The helical surface of this cytochrome c from Pseudomonadota poses a mixed chemical problem: leucines and valines that invite nonpolar packing lie among arginines, glutamines and serines that need polar partners or water. Here a 64-residue minibinder meets it with two helices and their connecting loop. All structures and outcomes below are a model's predictions, and none is a laboratory measurement.

Target: MTAVHAQDQHAQHPTSDHDARVVLELTSSERVMILEEMRMFLTGVQKMTGALGQQDMPAVAEAARDMGQKMVHEVPPALRAKLPMEFRQLGFSVHRDFDQIALDADSLKDVSYSLGQLSATLQKCVACHATYQIQTPALNARH

Starting binder: MISLEDVAGLSGREILEALSDALEAFINSDYDDDETFRRFFTAMTPILKLARKREEEEEEEEED

Structure prediction before any mutation:
């Protein structure tokens, strides 16, 4: 396709331009790193919900543990400098929550209790996504 | 996107299995933006609360 014209300037993303979310301006590689972490969380939650449905509490614990401190890794200094303290603190809190879920799933073996913990932790995911958005100049140039 | 209507008549365990299946389908799709993740996490919240409620109701019946 040669020049892509304004046919999509009516795109259904008015919230991106008019919302109050904090913009994280990331390079393409930095964006990939953040989104891959989000996909890892979805993978773990998928395993955790399936295990909860089977009452397989050892598997619940394993899935939760995979989303805990084990999942944390170093990020490049340039990316870290772009992530507000509150963003980073919330991320660490989520990892700690999943480690606690793993411990409690092993000890209590209580589906409802683990569901409550999961629900509370996912509220942090919702809060973060309600506060921040990612923009990459190349994606914005598409408009 | 999975919704409360999709799971309205299901037990807590059935809701959890349905959510796991929906997550698997979503993970296998080619979503690559934060807005799509936001929408999914927002949709999950009421479904998990319903699953928990249904599980708690079953536990009460077992204790009777």
């Amino acid at each position: 396709m040669t020049a892509v014209h304004a046919q999509d300037q009516h795109a259904q993303h008015p919230t991106s331009d008019h919302d109050a979310r904090v913009v994280l301006e990331l390079t393409s590689s930095e964006r990939v790193m953040i989104l891959e972490e989000m996909r890892m969380f979805l993978t773990g939650v998928q395993k955790m919900t399936g295990a909860l449905g089977q009452q397989d509490m050892p598997a619940v614990a394993e899935a939760a543990r995979d989303m805990g401190q084990k999942m944390v890794h170093e990020v490049p200094p340039a990316l870290r400098a772009k992530l507000p303290m509150e963003f980073r603190q919330l991320g660490f809190s989520v990892h700690r929550d999943f480690d606690q879920i793993a411990l409690d799933a092993d000890s209590l073996k209580d589906v409802s209790y683990s569901l409550g913990q999961l629900s509370a932790t996912l509220q942090k995911c919702v809060a973060c996504h309600a506060t921040y958005q990612i923009q990459t100049p190349a994606l914005n140039a598409r408009h | 996107m999975i919704s409360l209507e999709d799971v309205a008549g299901l037990s807590g365990r059935e809701i959890l299995e349905a959510l796991s299946d929906a997550l698997e389908a979503f993970i296998n799709s080619d979503y690559d933006d934060d807005e799509t993740f936001r929408r999914f996490f927002t949709a999950m919240t009421p479904i998990l609360k319903l699953a928990r409620k249904r599980e708690e109701e079953e536990e009460e019946e077992e204790e009777d």

Each design is compared with the reference, the best design so far, which is initially the starting binder. Residues belong to the binder unless marked as the target's.

I27→F + D34→V comes out far behind in the prediction. On the first helix, F27 meets the same target residues as isoleucine: L42, T43 and Q46. On the second, V34 gives up aspartate's packing and backbone hydrogen bond with target I134 and touches target L35 instead. These contacts do not settle which mutation is costly.

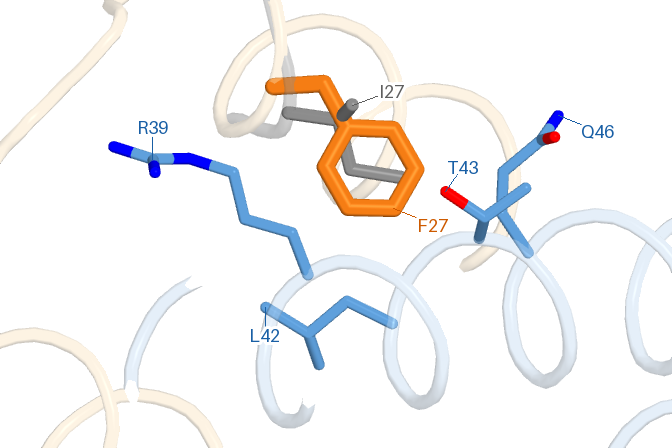
I27→F beside target L42, T43 and Q46, with the old side chain gray, the new one orange and target residues blue. Dashes in these pictures mark polar contacts in a single prediction; only those that persist from model to model count as bonds in the text.

Y31→P + T45→V + R52→K + E55→F comes out ahead and becomes the reference. Loop residue P31 retains a backbone hydrogen bond to target R39, which now also forms a salt bridge with D30. On the second helix, V45 packs against target L122 and Q123 where threonine made little contact, K52 adds target S112, and F55 extends from target V111 to L115. Better nonpolar coverage may help, but no mutation can be credited alone.

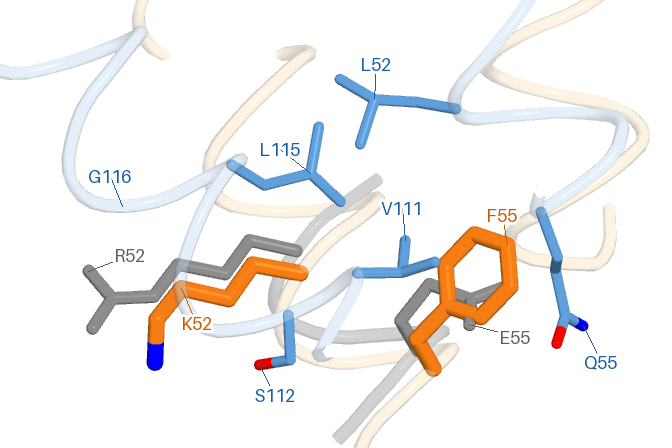
R52→K + E55→F near target V111, S112, L115 and G116.

R13→Y + F55→V leaves the prediction about level, so the reference stays. On the first helix, Y13 trades a hydrogen bond to the target G53 backbone for packing on target G53, Q55 and V111. The smaller V55 keeps target V111 but loses L115, so gains and losses may cancel.

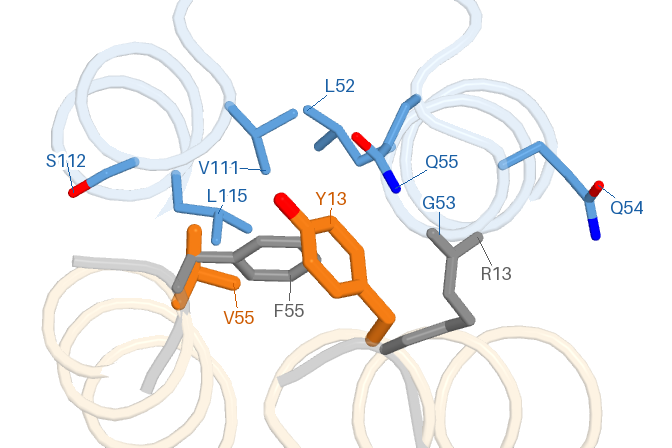
R13→Y + F55→V near target G53, Q55, V111 and L115.

With R13→F + A51→V, the design falls far behind. F13 also forfeits the hydrogen bond, resting on target G53 and Q55. V51 presses on target L115, which alanine only grazes, while L16 loses target T49 and L115. The first helix may shift, but the size of the drop is unexplained.

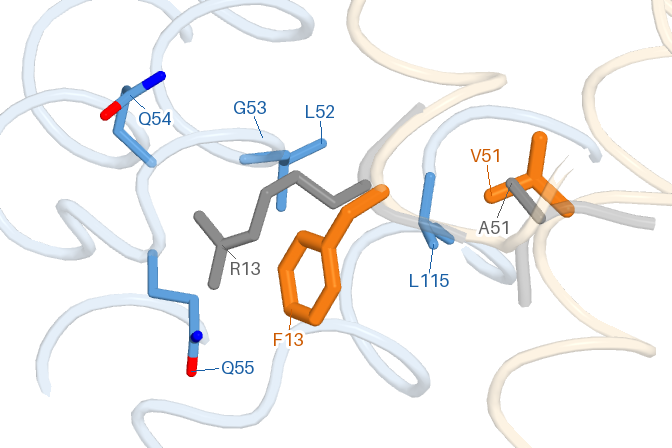
R13→F + A51→V near target G53, Q55 and L115.

I27→F + D33→Q + V45→H + F55→L makes little difference. H45 exchanges packing on target L122 for hydrogen bonds to target S119 and Q123, suggesting that this position can also use a polar side chain. F27 reaches target R39 instead of Q46, Q33 has no stable partner, and L55 only brushes target V111 and L115. Phenylalanine at 27 is thus tolerable in this setting.

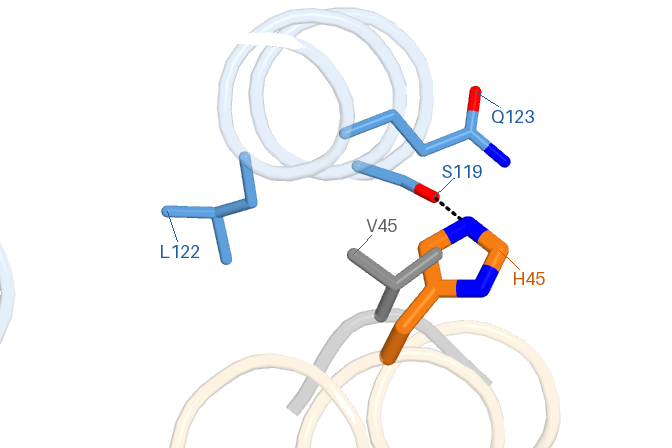
V45→H beside target S119, L122 and Q123.

D34→M + R38→Y + T42→W + K52→F finishes behind the reference. M34 spreads over target I34, L35, M38 and I134 but loses the backbone hydrogen bond to target H129. Y38 keeps target H129 without A130, W42 settles on target V126, and F52 keeps lysine's partners as E56 loses its hydrogen bond to target S112. The added packing may not repay the lost polar contacts.

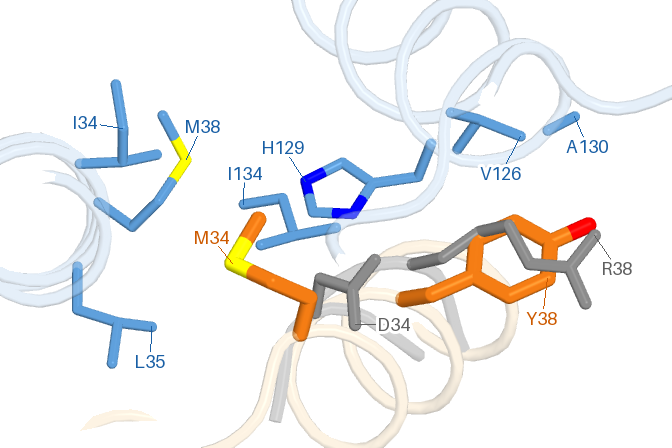
D34→M + R38→Y near target L35, M38, H129 and I134.

For E24→K + P31→E + R38→H + A51→G, the prediction hardly moves. K24 gains packing on target Q46, E31 preserves the backbone bond to target R39, and H38 matches arginine's packing on target H129 and A130. G51, like alanine, scarcely reaches the target. The D30 salt bridge disappears without a net penalty.

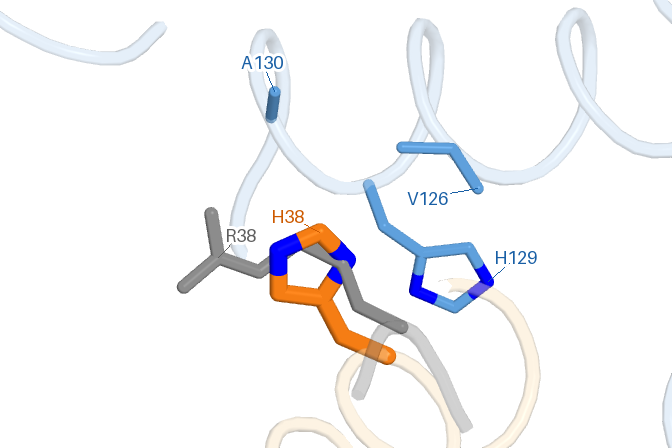
R38→H beside target H129 and A130.

D34→W + A51→I also draws level. W34 covers target I34, C128, H129 and I134, and hydrogen-bonds to the backbone of target Y132 in place of H129. I51 gains target L115 as L16 loses it. Bulk fits at both positions without a net benefit, so size alone cannot explain the earlier declines.

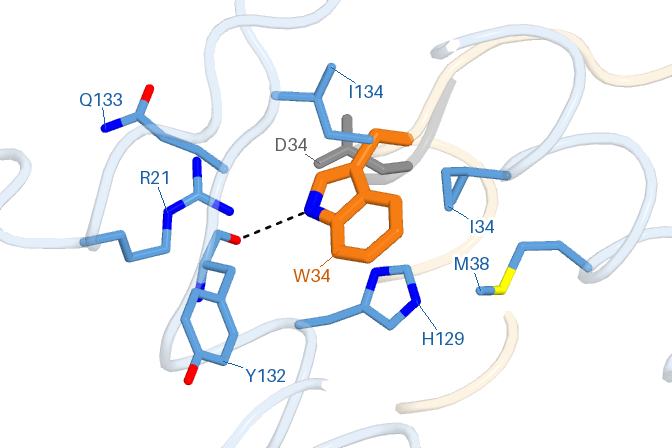
D34→W near target I34, H129, Y132 and I134.

F41→T comes out ahead on its own and is carried forward. In the middle of the second helix, phenylalanine packs on target L42, L122 and C125, whereas threonine retains only C125. Meanwhile S20 regains a hydrogen bond to the target Q46 backbone and packing on target T49, and E24 meets target Q46. Removing the ring may let the helices seat more comfortably.

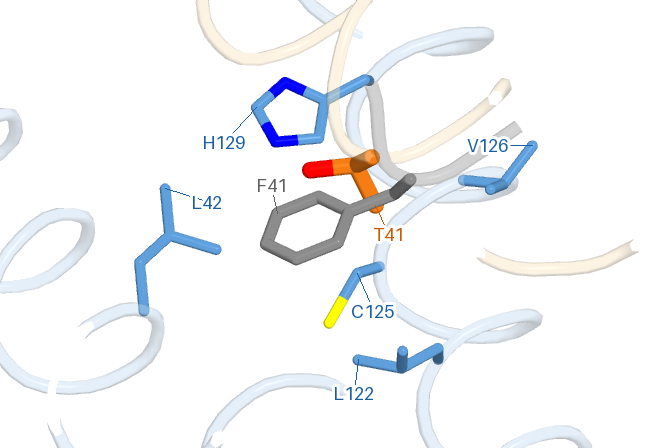
F41→T beside target L42, L122 and C125.

R38→G + K52→R moves ahead again, giving a new reference. G38 nearly abandons target H129 but removes a positive charge close to target R21. The restored R52 keeps lysine's packing and adds a hydrogen bond to the target S112 backbone. D34 also gains target M38 and recovers its backbone bond to target H129. Either mutation, or both, could be responsible.

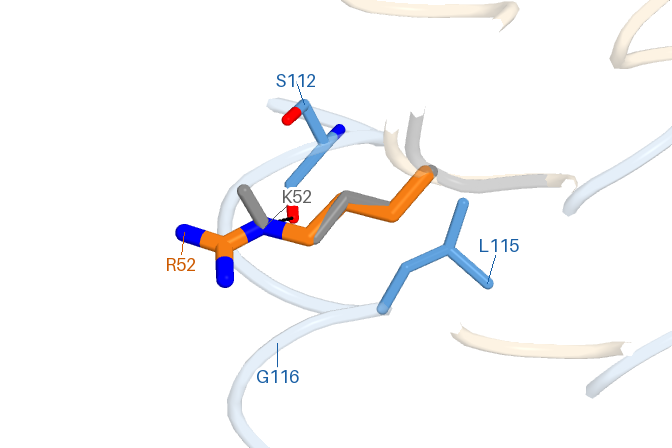
K52→R beside target S112, L115 and G116.

D34→P + E35→D brings no clear change. P34 packs on target L35, M38 and I134 without aspartate's hydrogen bonds, and the shorter D35 preserves the salt bridge to target R21. Proline often suits the start of a helix, which may offset the lost bonds.

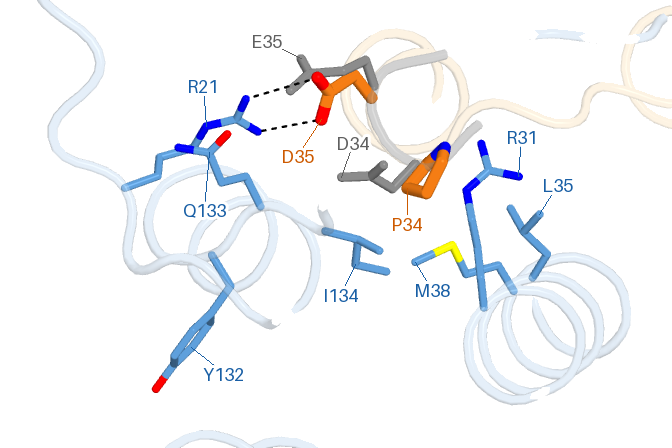
D34→P + E35→D near target R21, L35, M38 and I134.

D33→W puts the design behind. Aspartate in this loop position hardly meets the target, while tryptophan contacts target I34, L35, M38, H129 and I134. However, D32 loses its backbone bond to target R31, L23 loses target L42, and I27 loses target T43. The large ring appears to gain its contacts by unsettling established ones.

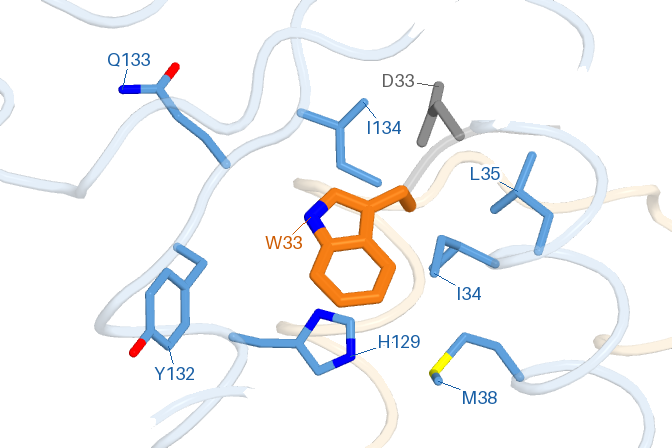
D33→W near target I34, L35, M38, H129 and I134.

E24→R + F37→R + F40→K + T41→S lands far behind. R24 still meets target Q46, but K40 and S41 lose even their predecessors' light contacts. On the second helix, R37 abandons phenylalanine's packing on target L35, M38, R39 and L42 and brings a positive charge near target R39. Lost packing with added repulsion is a plausible cause, though it is not isolated.

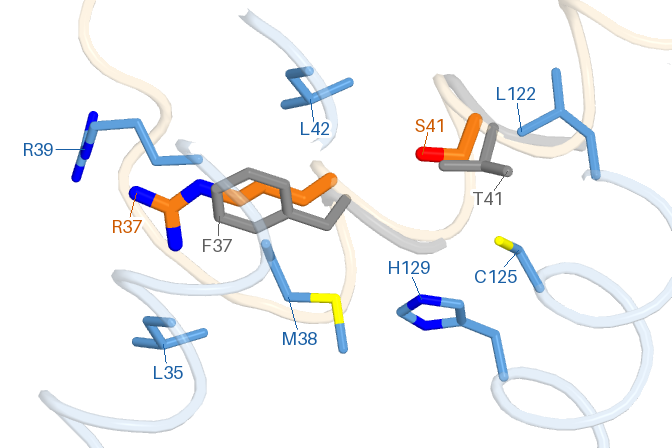
F37→R + T41→S near target M38, R39, L42 and C125.

I27→V + E35→D + T41→I + F55→H is roughly even with the reference. V27 holds target L42 but loses T43, and D35 still pairs with target R21. I41 firms up contact with target L42 and C125, while H55 keeps target V111 and exchanges L115 for S112. Position 41 therefore seems to accept a compact hydrocarbon too.

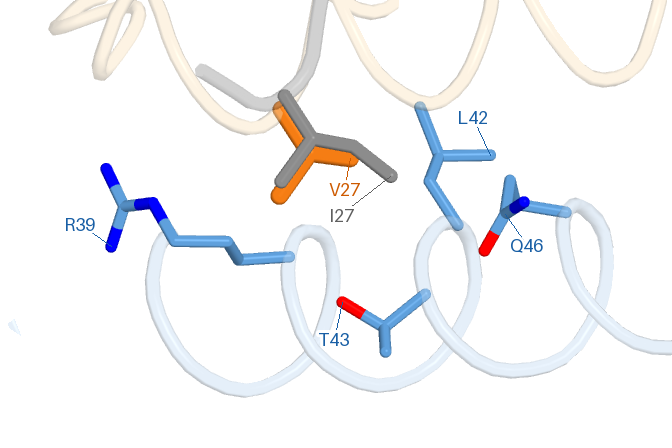
I27→V beside target L42 and T43.

D34→P alone yields essentially the same prediction as the reference. Proline packs on target R31, L35 and I134, replacing aspartate's contact with target M38 and its bonds to target H129 and I134. Those hydrogen bonds appear replaceable.

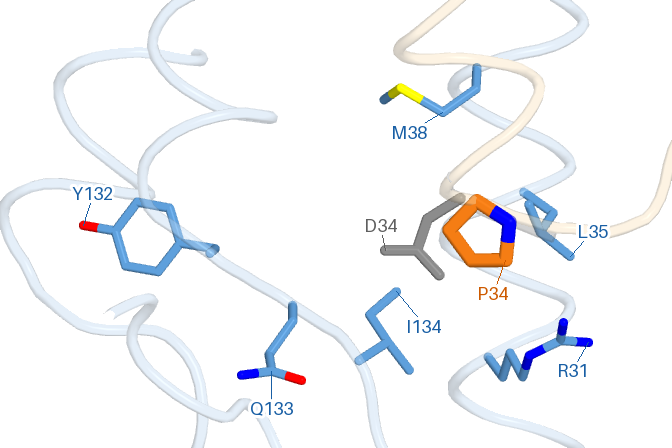
D34→P near target R31, L35 and I134.

L23→T + F37→I neither gains nor loses appreciably. On the first helix, T23 retains target Q46 but releases L42 and V45. I37 gives up target L35 and R39 while holding M38 and L42, suggesting that nonpolar character matters more here than an aromatic ring.

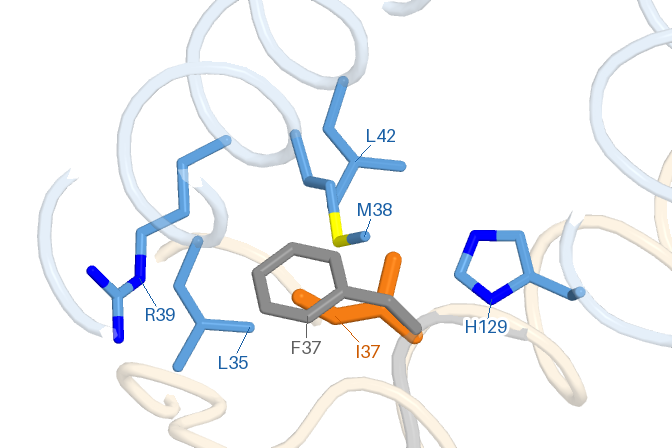
F37→I near target L35, M38, R39 and L42.

E17→D + D34→P ends up level as well. The shorter D17 loses glutamate's hydrogen bond to target Q54, and P34 again rests on target R31, L35 and I134. Since proline alone changes little, the bond from position 17 probably contributes little.

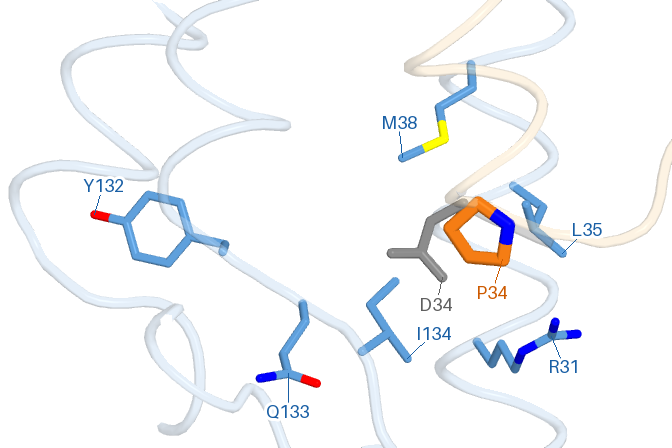
D34→P near target R31, L35 and I134.

The best design is the reference established by R38→G + K52→R. It comes out far ahead of the start, with a confidently predicted interface, and carries Y31→P + R38→G + F41→T + T45→V + E55→F, position 52 having returned to arginine.

Final binder: MISLEDVAGLSGREILEALSDALEAFINSDPDDDETFGRFTTAMVPILKLARKRFEEEEEEEED

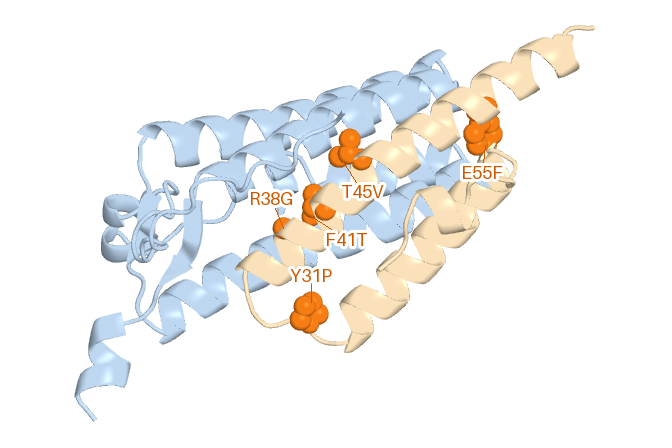
The final complex, with the target pale blue, the binder pale orange and side chains that differ from the start as orange spheres.

The predictions favor a continuous nonpolar face of moderate bulk. L23, F26, I27 and F37 gather around target L42, while L16, M44, V45, L48 and F55 cover the target's helices from L52 and V111 to L122. Position 37 suits phenylalanine or isoleucine, and 41 suits a compact residue such as threonine over phenylalanine, the only gain traced to a single mutation. Positions 45 and 55 tolerate some variety.

Polar contacts frame this face: S20 with target Q46, R52 and E56 with target S112, acidic residues at 30 and 35 with target R39 and R21, and the loop backbone with target R31 and R39. Position 34 accepts aspartate or proline. The predictions argue against tryptophan at 33 and, less directly, against positive charge at 37 or 38 beside the target's arginines. Extra bulk is not favored simply because it touches more of the target.